Q: The target is a DUF6590 domain-containing protein from the Colletotrichum orchidearum species complex.

Target sequence: MRGPYGEEFYVGIRRFVVVANDEGHSNCVPILTYGGKGCRKNGVKARTHGIIYTSRKPHMVPGEPSLGFKEVKARLIDGETLSRESRINYAKICTVEHNVKVLLIGNVVKDDVRVISNAVDDCWQQKKQLQYQYGY

Starting antibody Fv: VH: EVQLVESGGGLVQPGGSLRLSCAASGYTFTDYDINWVRQAPGKGLEWVGWISPYSGKSTYAADFKRRFTFSLDTSKSTAYLQMNSLRAEDTAVYYCAKEEIIKEPQNTYLDVWGQGTLVTVSS VL: DIQMTQSPSSLSASVGDRVTITCSASQDIDKFLNWYQQKPGKAPKVLIYFASKLQSGVPSRFSGSGSGTDFTLTISSLQPEDFATYYCQQSFKDPLTFGQGTKVEIK

Computed backbone of the complex, before any changes:
């Protein structure tokens, strides 16, 4: 799709993992591929990320730095897929209002749910340490 | 034609070592993971683990982690299974198998197997 | 680890019979179950993947069904070449695990 000045726009769908529900909204973390590069992409902080996978084992990207958190498995509904390069950014908490139309495409398997909550908590605590360091 | 050929089996004494080879042909070796599966005489199939020529990562079933090591020579399209500290219960036919990945529905299975190589651990 | 239990461990049947083999998982594995056939002295060969999908080149007399924890392999009309041992295998999560096998003997 092109804008009035010839620039290109990309229209797509963002996938999220719901971390917590509250009245009126959900706290989520995004699932990203970084253009198929995973955490090899310049500027991506691998230590705040973990793999999300749907097959029987995680898919590694050659040359990708070690990720900060254990991989998690998800079960998807029929017809849905995740790229093998899919990574969760646990440091990028997003609020999704409940009046926004969303499609539930699957669930993280029960044994892996704690990995997600622990990863979000760890990333949040590191932000609090930086706040104290700079006098926030 | 996709083929896997195991070699390197034979007779070895307890405590000994042996290296198995799995030579692959007919496909792009780096696109698919290699699984090792063994079968003791008269017994069922037991998964040993996998190695990815794409990422270099390996995973082993718990019973083999300390004694077995996977490796690769991508220039020869060959996977290796190094077995150390062998015991009588390691006597089996050892298979390598190519992993196929289906996206819709997302699934994996072992689509091409070698004919196997027999390892006998005996005094 | 996910345990896979097959039943029966062996059976005898005549050519033309309908044969049913069952496989139970110790936890919900959705449809992530494969079936393999192994003839004596040969490597296993995949028949069915994702519980019910037929591998290319496999005769249509083979079919699979089930989801969750309980799965079935059916041979609708047993042929002499179907003498083999059959294994289920979960592909839901590592470590991969197989059923103990079902030996089918033709009388």
């Amino acid at each position: 799709m092109r804008g009035p000045y010839g620039e290109e726009f990309y229209v797509g769908i963002r996938r999220f993992v719901v971390v917590a529900n509250d009245e009126g909204h959900s706290n989520c973390v995004p699932i990203l591929t970084y253009g198929g590069k995973g955490c090899r992409k310049n500027g991506v902080k691998a230590r705040t990320h973990g793999i999300i996978y749907t097959s029987r084992k995680p898919h590694m990207v050659p040359g990708e730095p070690s990720l900060g958190f254990k991989e998690v498995k998800a079960r998807l509904i029929d017809g849905e897929t995740l790229s093998r390069e899919s990574r969760i950014n646990y440091a990028k908490i997003c609020t999704v209002e409940h009046n926004v139309k969303v499609l539930l495409i699957g669930n993280v398997v029960k044994d892996d749910v704690r990995v997600i909550s622990n990863a979000v908590d760890d990333c949040w605590q590191q932000k609090k340490q930086l706040q104290y360091q700079y006098g926030y | 034609e996709v083929q896997l050929v195991e070699s390197g089996g034979g007779l070895v004494q307890p405590g000994g070592s042996l290296r198995l080879s799995c030579a692959a042909s007919g496909y792009t070796f780096t696109d698919y993971d290699i699984n090792w599966v063994r079968q003791a005489p008269g017994k069922g199939l037991e998964w040993v683990g996998w190695i990815s020529p794409y990422s270099g990562k390996s995973t082993y079933a718990a019973d083999f982690k300390r004694r077995f090591t996977f490796s690769l020579d991508t220039s020869k399209s060959t996977a290796y299974l190094q077995m150390n500290s062998l015991r009588a219960e390691d006597t089996a036919v050892y298979y390598c198998a190519k992993e196929e990945i289906i996206k819709e529905p997302q699934n994996t299975y072992l689509d091409v197997w070698g004919q196997g190589t027999l390892v006998t651990v005996s005094s | 680890d996910i345990q896979m239990t097959q039943s029966p461990s062996s059976l005898s049947a005549s050519v033309g019979d309908r044969v049913t083999i069952t496989c139970s998982a110790s936890q919900d594995i959705d449809k992530f179950l494969n079936w393999y056939q192994q003839k004596p002295g040969k490597a296993p060969k995949v028949l069915i993947y994702f519980a019910s999908k037929l591998q290319s080149g496999v005769p249509s007399r083979f079919s699979g069904s089930g989801s969750g924890t309980d799965f079935t392999l059916t041979i609708s009309s047993l042929q002499p070449e179907d003498f083999a041992t059959y294994y289920c295998q979960q592909s839901f999560k590592d470590p991969l695990t197989f059923g103990q096998g079902t030996k089918v003997e033709i009388k």

A: Every structure and binding effect here is computed; none of these antibodies has been made or tested.

Q: With each chain numbered sequentially, would a mutant with VH N35Y and S55G plus VL D28T and L96I be a stronger or weaker candidate?

A: Weaker, by prediction. These edits are spread over four binding loops, but neither this mutant nor the starting antibody settles into a reliable pose, so contacts cannot explain the drop. The start remains the baseline.

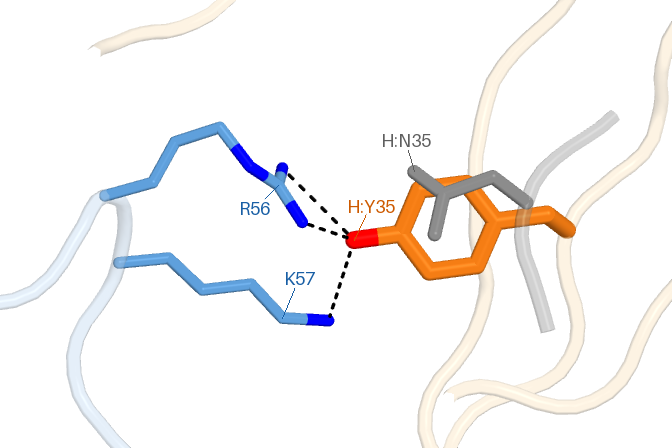
VH N35Y with target Arg56 and Lys57, showing the old side chain in gray, the new one in orange and target residues in blue. In every panel, a dashed line is a polar contact in that particular model; the text counts only contacts that most of the models share.

Q: Classify VH K103H with VL D94E as affinity-enhancing, affinity-reducing or neutral.

A: Affinity-reducing, in the model. CDR-H3 trades a lysine for a mostly neutral ring, and an acid in CDR-L3 gets longer. The placement is still too uncertain to say why that hurts, and neither edit is kept.

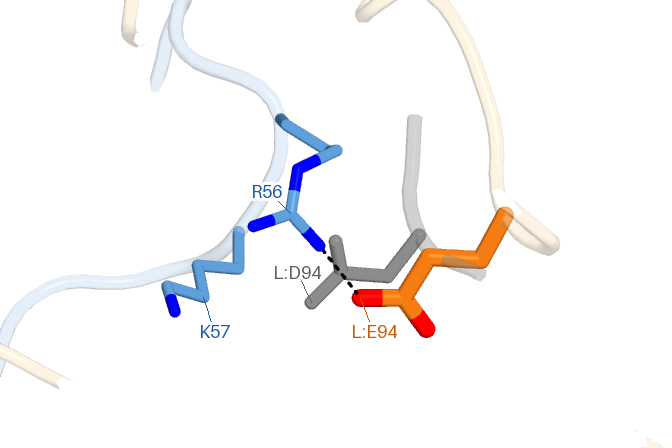
VL D94E with target Arg56 and Lys57.

Q: Do VH P105D and VL K93S weaken the interaction?

A: No, it is predicted to tighten greatly, and a definite pose emerges. VH Asp105 in CDR-H3 rests against target Thr81, while VL Ser93 in CDR-L3 brushes target Arg56 and Lys73. Removing a lysine beside those positive residues may relieve repulsion, and removing proline may free the loop, though their effects cannot be separated. This becomes the baseline.

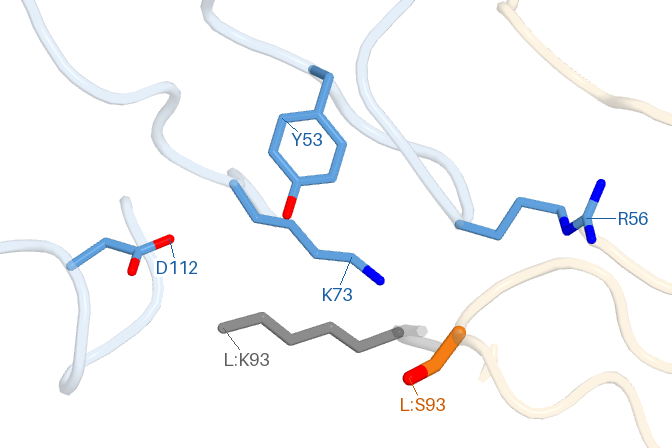
VL K93S with target Tyr53, Arg56, Lys73 and Asp112.

Q: Are VL F50N and L96D likely to hurt?

A: Yes, predicted binding falls sharply and the pose dissolves. In the baseline, Phe50 in CDR-L2 only grazes target Thr81, while Leu96 lies against target Arg56. An aspartate might seem a good partner for arginine, but this spot may need a nonpolar surface instead. Either edit could be responsible, and both are dropped.

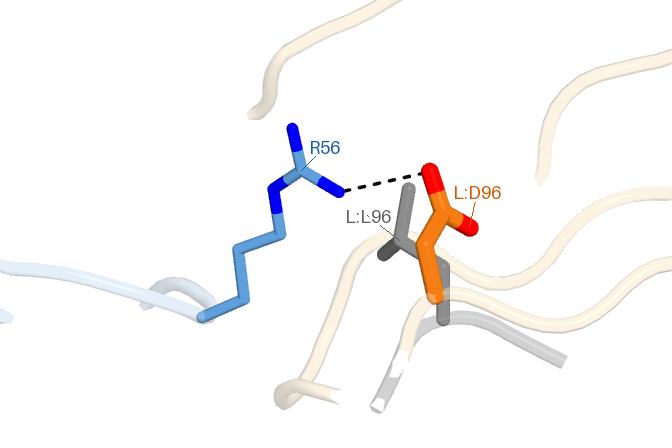
VL L96D with target Arg56.

Q: What happens to binding with VH Y54F and VL L96N?

A: It likely goes down, so the baseline holds. VH Phe54 in CDR-H2 still covers target Met60 and Pro62, but lacks the hydroxyl that bonded to the target's Gly63 backbone. VL Asn96 still meets target Arg56, though with a more polar side chain. Elsewhere, VH Lys103 loses its packing on target Arg84, and VH Thr108 on target Arg56.

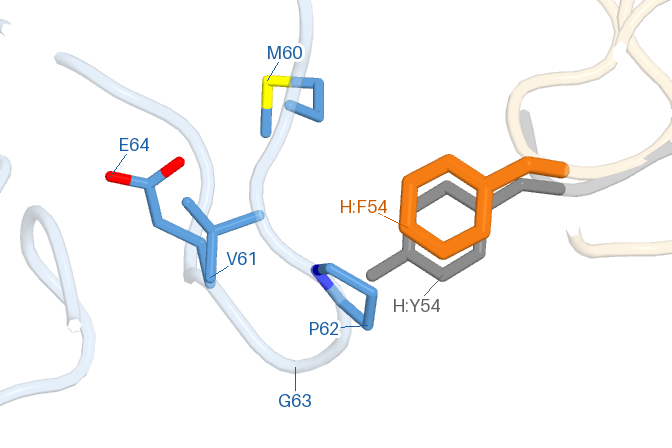
VH Y54F with target Met60 through Glu64.

Q: Would VH Y54D, D105S and N107I with VL F50W make a stronger or weaker candidate?

A: Neither; the prediction is about level, and the baseline stays. VH Asp54 keeps only target Pro62, and VH Ser105 still meets target Thr81. VH Ile107 and VL Trp50 give up faint contacts with target Ser55 and Thr81. At target Arg56, a new backbone hydrogen bond from VL Asp94 may offset lost packing from VH Thr108. Neither VH Tyr54 nor the charge at VH 105 looks essential.

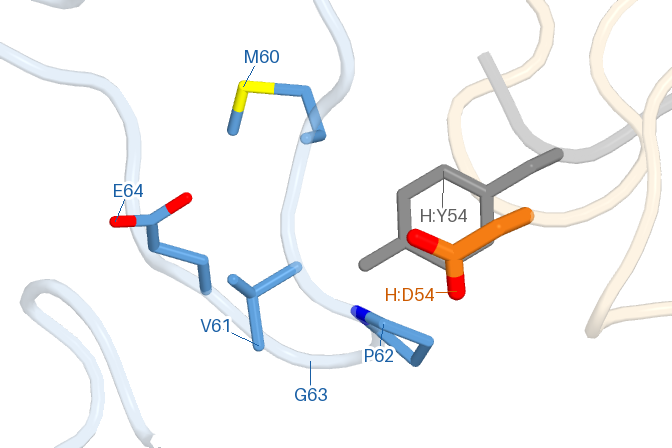
VH Y54D with target Met60 through Glu64.

Q: How would you classify VH T30R, Y54N and I101L with VL F32Y?

A: As affinity-enhancing, by prediction. VL Tyr32 in CDR-L1 keeps the ring's packing on target Thr54 and Ser55 and adds a hydrogen bond to Thr54. VH Thr108 also gains one, to target Arg56. VH Leu101 sits against target His59 and Arg84 as isoleucine did, VH Asn54 only skims target Met60 and Pro62, and VH 30 makes no lasting contact before or after. The new hydrogen bonds are a plausible cause, and all four edits enter the baseline together.

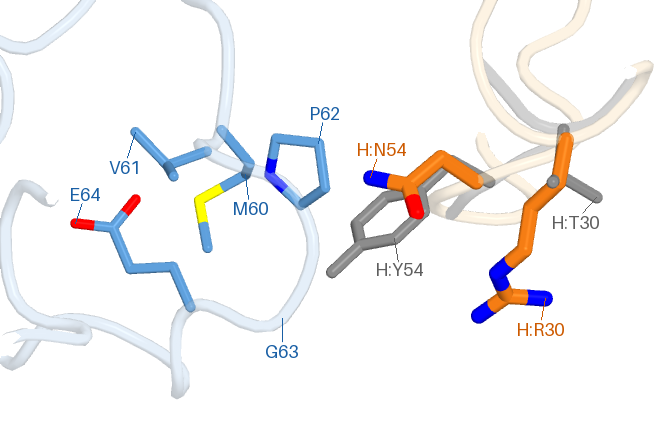
VH Y54N and T30R with target Met60 through Glu64.

Q: Does VH D105T with VL Y32S, S91G and S93G weaken the interaction?

A: Yes, heavily, in the model. VL Ser32 loses the tyrosine's hold on target Thr54 and Ser55, and VL Gly91 loses a backbone hydrogen bond to target Arg56. VH Thr108 and VL Asp94 also stop packing on that arginine, while VL Gly93 stays in light contact. The two glycines may leave CDR-L3 too flexible. VH Thr105 gains a backbone bond to target Thr54, but the mutant is discarded.

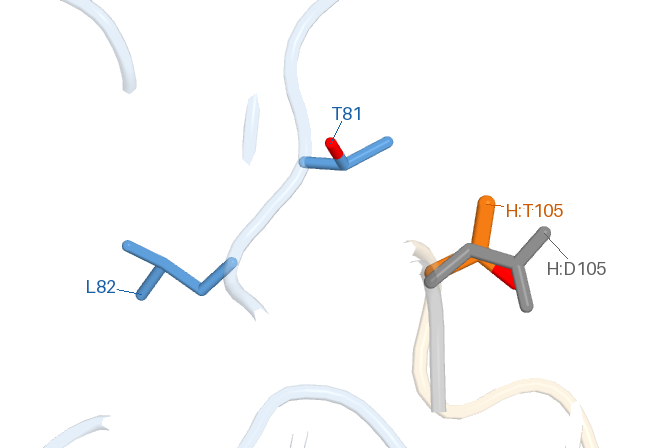
VH D105T with target Thr81 and Leu82.

Q: Is VH K103D with VL Y32F likely to hurt?

A: Yes, a large loss is predicted, with no dependable pose, so neither is kept. VH Lys103 pairs backbones with target Arg84 and lies along it and Glu85, where an aspartate would be shorter and could be repelled by the glutamate. VL Phe32 also lacks the hydroxyl for bonding to target Thr54.

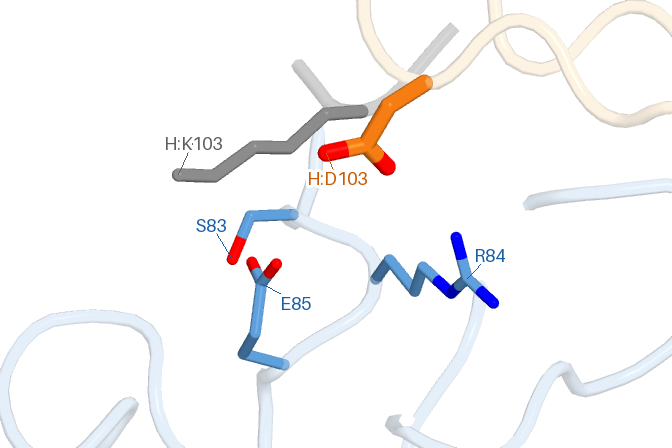
VH K103D with target Ser83, Arg84 and Glu85.

Q: What happens to binding with VH D33G and VL F92L, S93D and L96A?

A: It is expected to fall steeply, and the pose is lost. The edits remove VH Asp33's salt bridge to target Lys57, VL Phe92's ring against target Lys73 and Arg75, and much of VL Leu96's surface against target Arg56. With so much changed, VL Asp93 cannot be judged separately. The baseline stands.

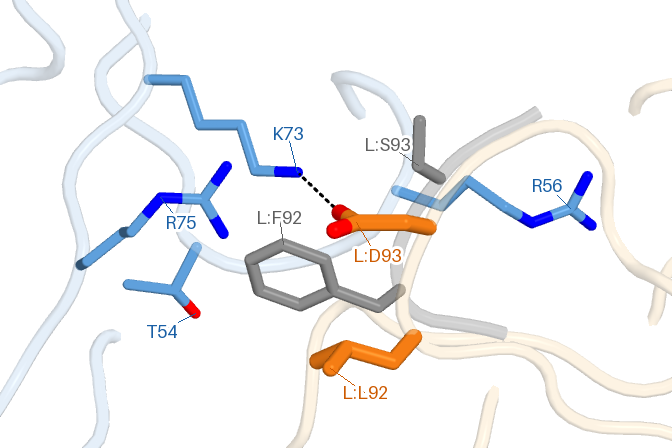
VL F92L and S93D with target Thr54, Arg56, Lys73 and Arg75.

Q: Would VH K103E and Y109L with VL Y32E and S93K be stronger or weaker?

A: Much weaker, the model suggests, and with no settled pose it is set aside. VH Tyr109 has no stable target contact to lose. The other edits put an acid near target Glu85, remove the ring against target Thr54 and Ser55, and return a lysine beside target Arg56 and Lys73. Any of these could contribute.

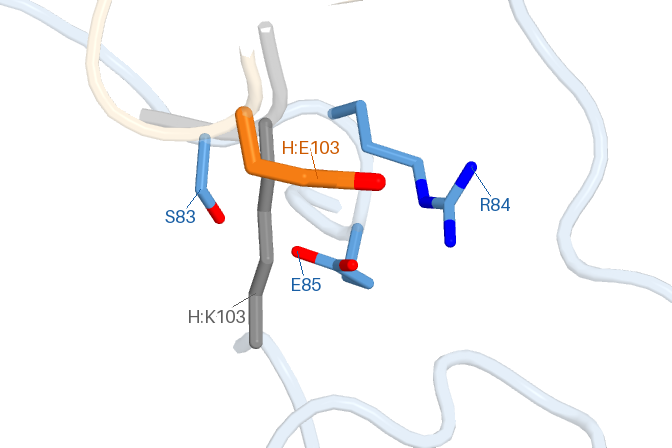
VH K103E, laid onto the baseline's pose, with target Ser83, Arg84 and Glu85.

Q: Classify the mutant with VH N54D and L101F plus VL D28N and F92V.

A: Strongly affinity-reducing, by prediction, with no clear pose, so nothing carries forward. VL Asn28 lacks the charge for Asp28's salt bridge to target Arg75, and VL Val92 offers less surface to target Lys73 and Arg75. VH Phe101 may crowd target His59 and Arg84. VH Asp54 is a less likely cause, since an earlier mutant tolerates it.

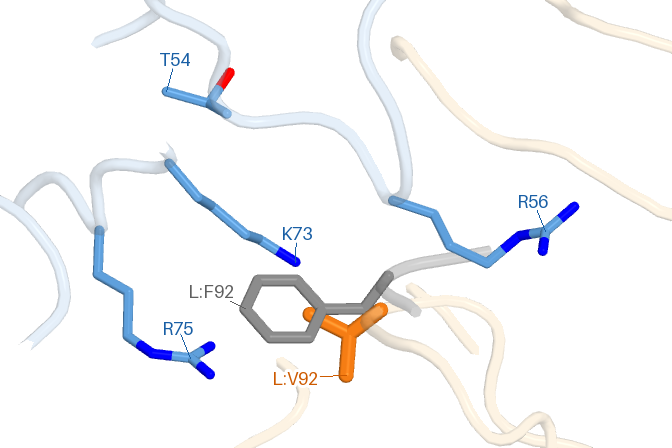
VL F92V with target Thr54, Arg56, Lys73 and Arg75.

Q: Do VL Y32F and S91A weaken the interaction?

A: Yes, predicted binding drops, though the pose survives. Phe32 still packs on target Thr54 and Ser55, and Ala91 keeps the backbone bond to target Arg56. Gone are the two hydrogen bonds that arrived with Tyr32: its own to target Thr54, and VH Thr108's to target Arg56. This supports keeping the tyrosine and suggests that VH K103D contributes to the earlier, larger loss. The baseline is unchanged.

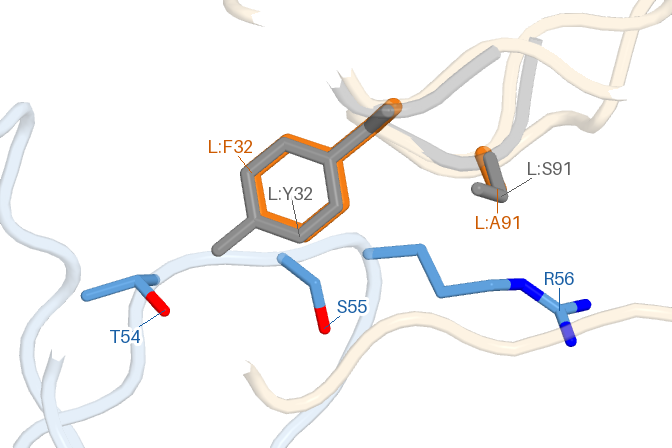
VL Y32F and S91A with target Thr54, Ser55 and Arg56.

Q: Are VL D30E and S93W likely to hurt?

A: No, they are predicted to help. Asp30 sits near the like charge of target Asp78, whereas the longer Glu30 reaches a hydrogen bond with the target's Leu76 backbone. Trp93 packs against target Lys73, which serine hardly reaches. VH Asp105 also gains a backbone bond to target Thr54. Together these seem to outweigh losing VH Thr108's hydrogen bond to target Arg56 and VL Asp28's salt bridge to target Arg75. Both edits join the baseline.

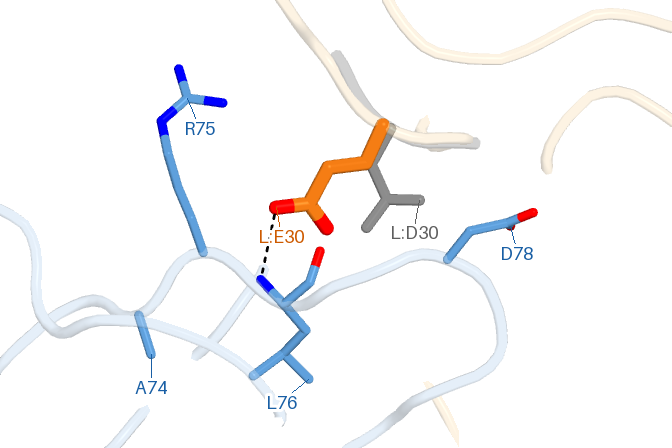
VL D30E with target Ala74, Arg75, Leu76 and Asp78.

Q: Which design comes out best?

A: That last mutant, with a confidently modelled interface and far better predicted binding than the start. It carries VH T30R, Y54N, I101L and P105D, and VL D30E, F32Y and K93W.

Final sequence: VH: EVQLVESGGGLVQPGGSLRLSCAASGYTFRDYDINWVRQAPGKGLEWVGWISPNSGKSTYAADFKRRFTFSLDTSKSTAYLQMNSLRAEDTAVYYCAKEELIKEDQNTYLDVWGQGTLVTVSS VL: DIQMTQSPSSLSASVGDRVTITCSASQDIEKYLNWYQQKPGKAPKVLIYFASKLQSGVPSRFSGSGSGTDFTLTISSLQPEDFATYYCQQSFWDPLTFGQGTKVEIK

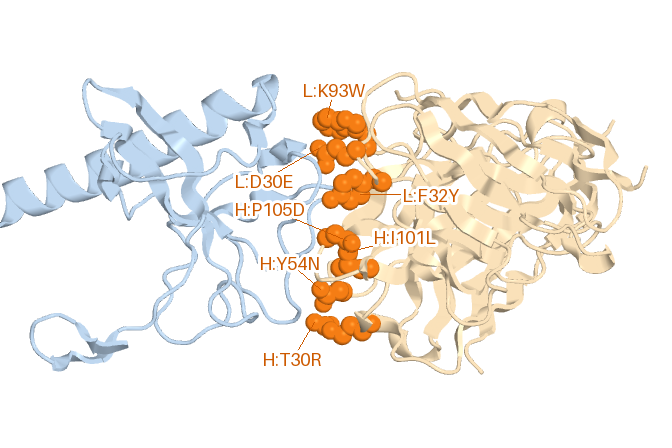
The final complex, with the target pale blue, the antibody pale orange and side chains that differ from the start as orange spheres.

Q: What does this target want from a binder?

A: The predictions favor surrounding target Arg56 and Lys57 with acids at VH 33, VH 99 and VL 94, leucine at VL 96, and backbone bonds from VL 91 and 92. They favor aromatic rings at VL 92 and 93 against target Lys73, and tyrosine at VL 32 for target Thr54 and Ser55.

In CDR-H3, VH Leu101 and Lys103 lie against target Arg84, while VH Gln106 hydrogen-bonds to target Thr54 and the Leu82 and Ser83 backbone. At the edge, VL Glu30 meets target Leu76, and VL Lys31 pairs with target Asp78. Several of these residues are never varied, so their case rests on contacts alone.

VH 54 looks tolerant. The predictions disfavor an acid at VH 103, lysine at VL 93, smaller side chains at VL 32 or 92, and replacing VL Leu96, though each of these lessons comes from edits made in combination.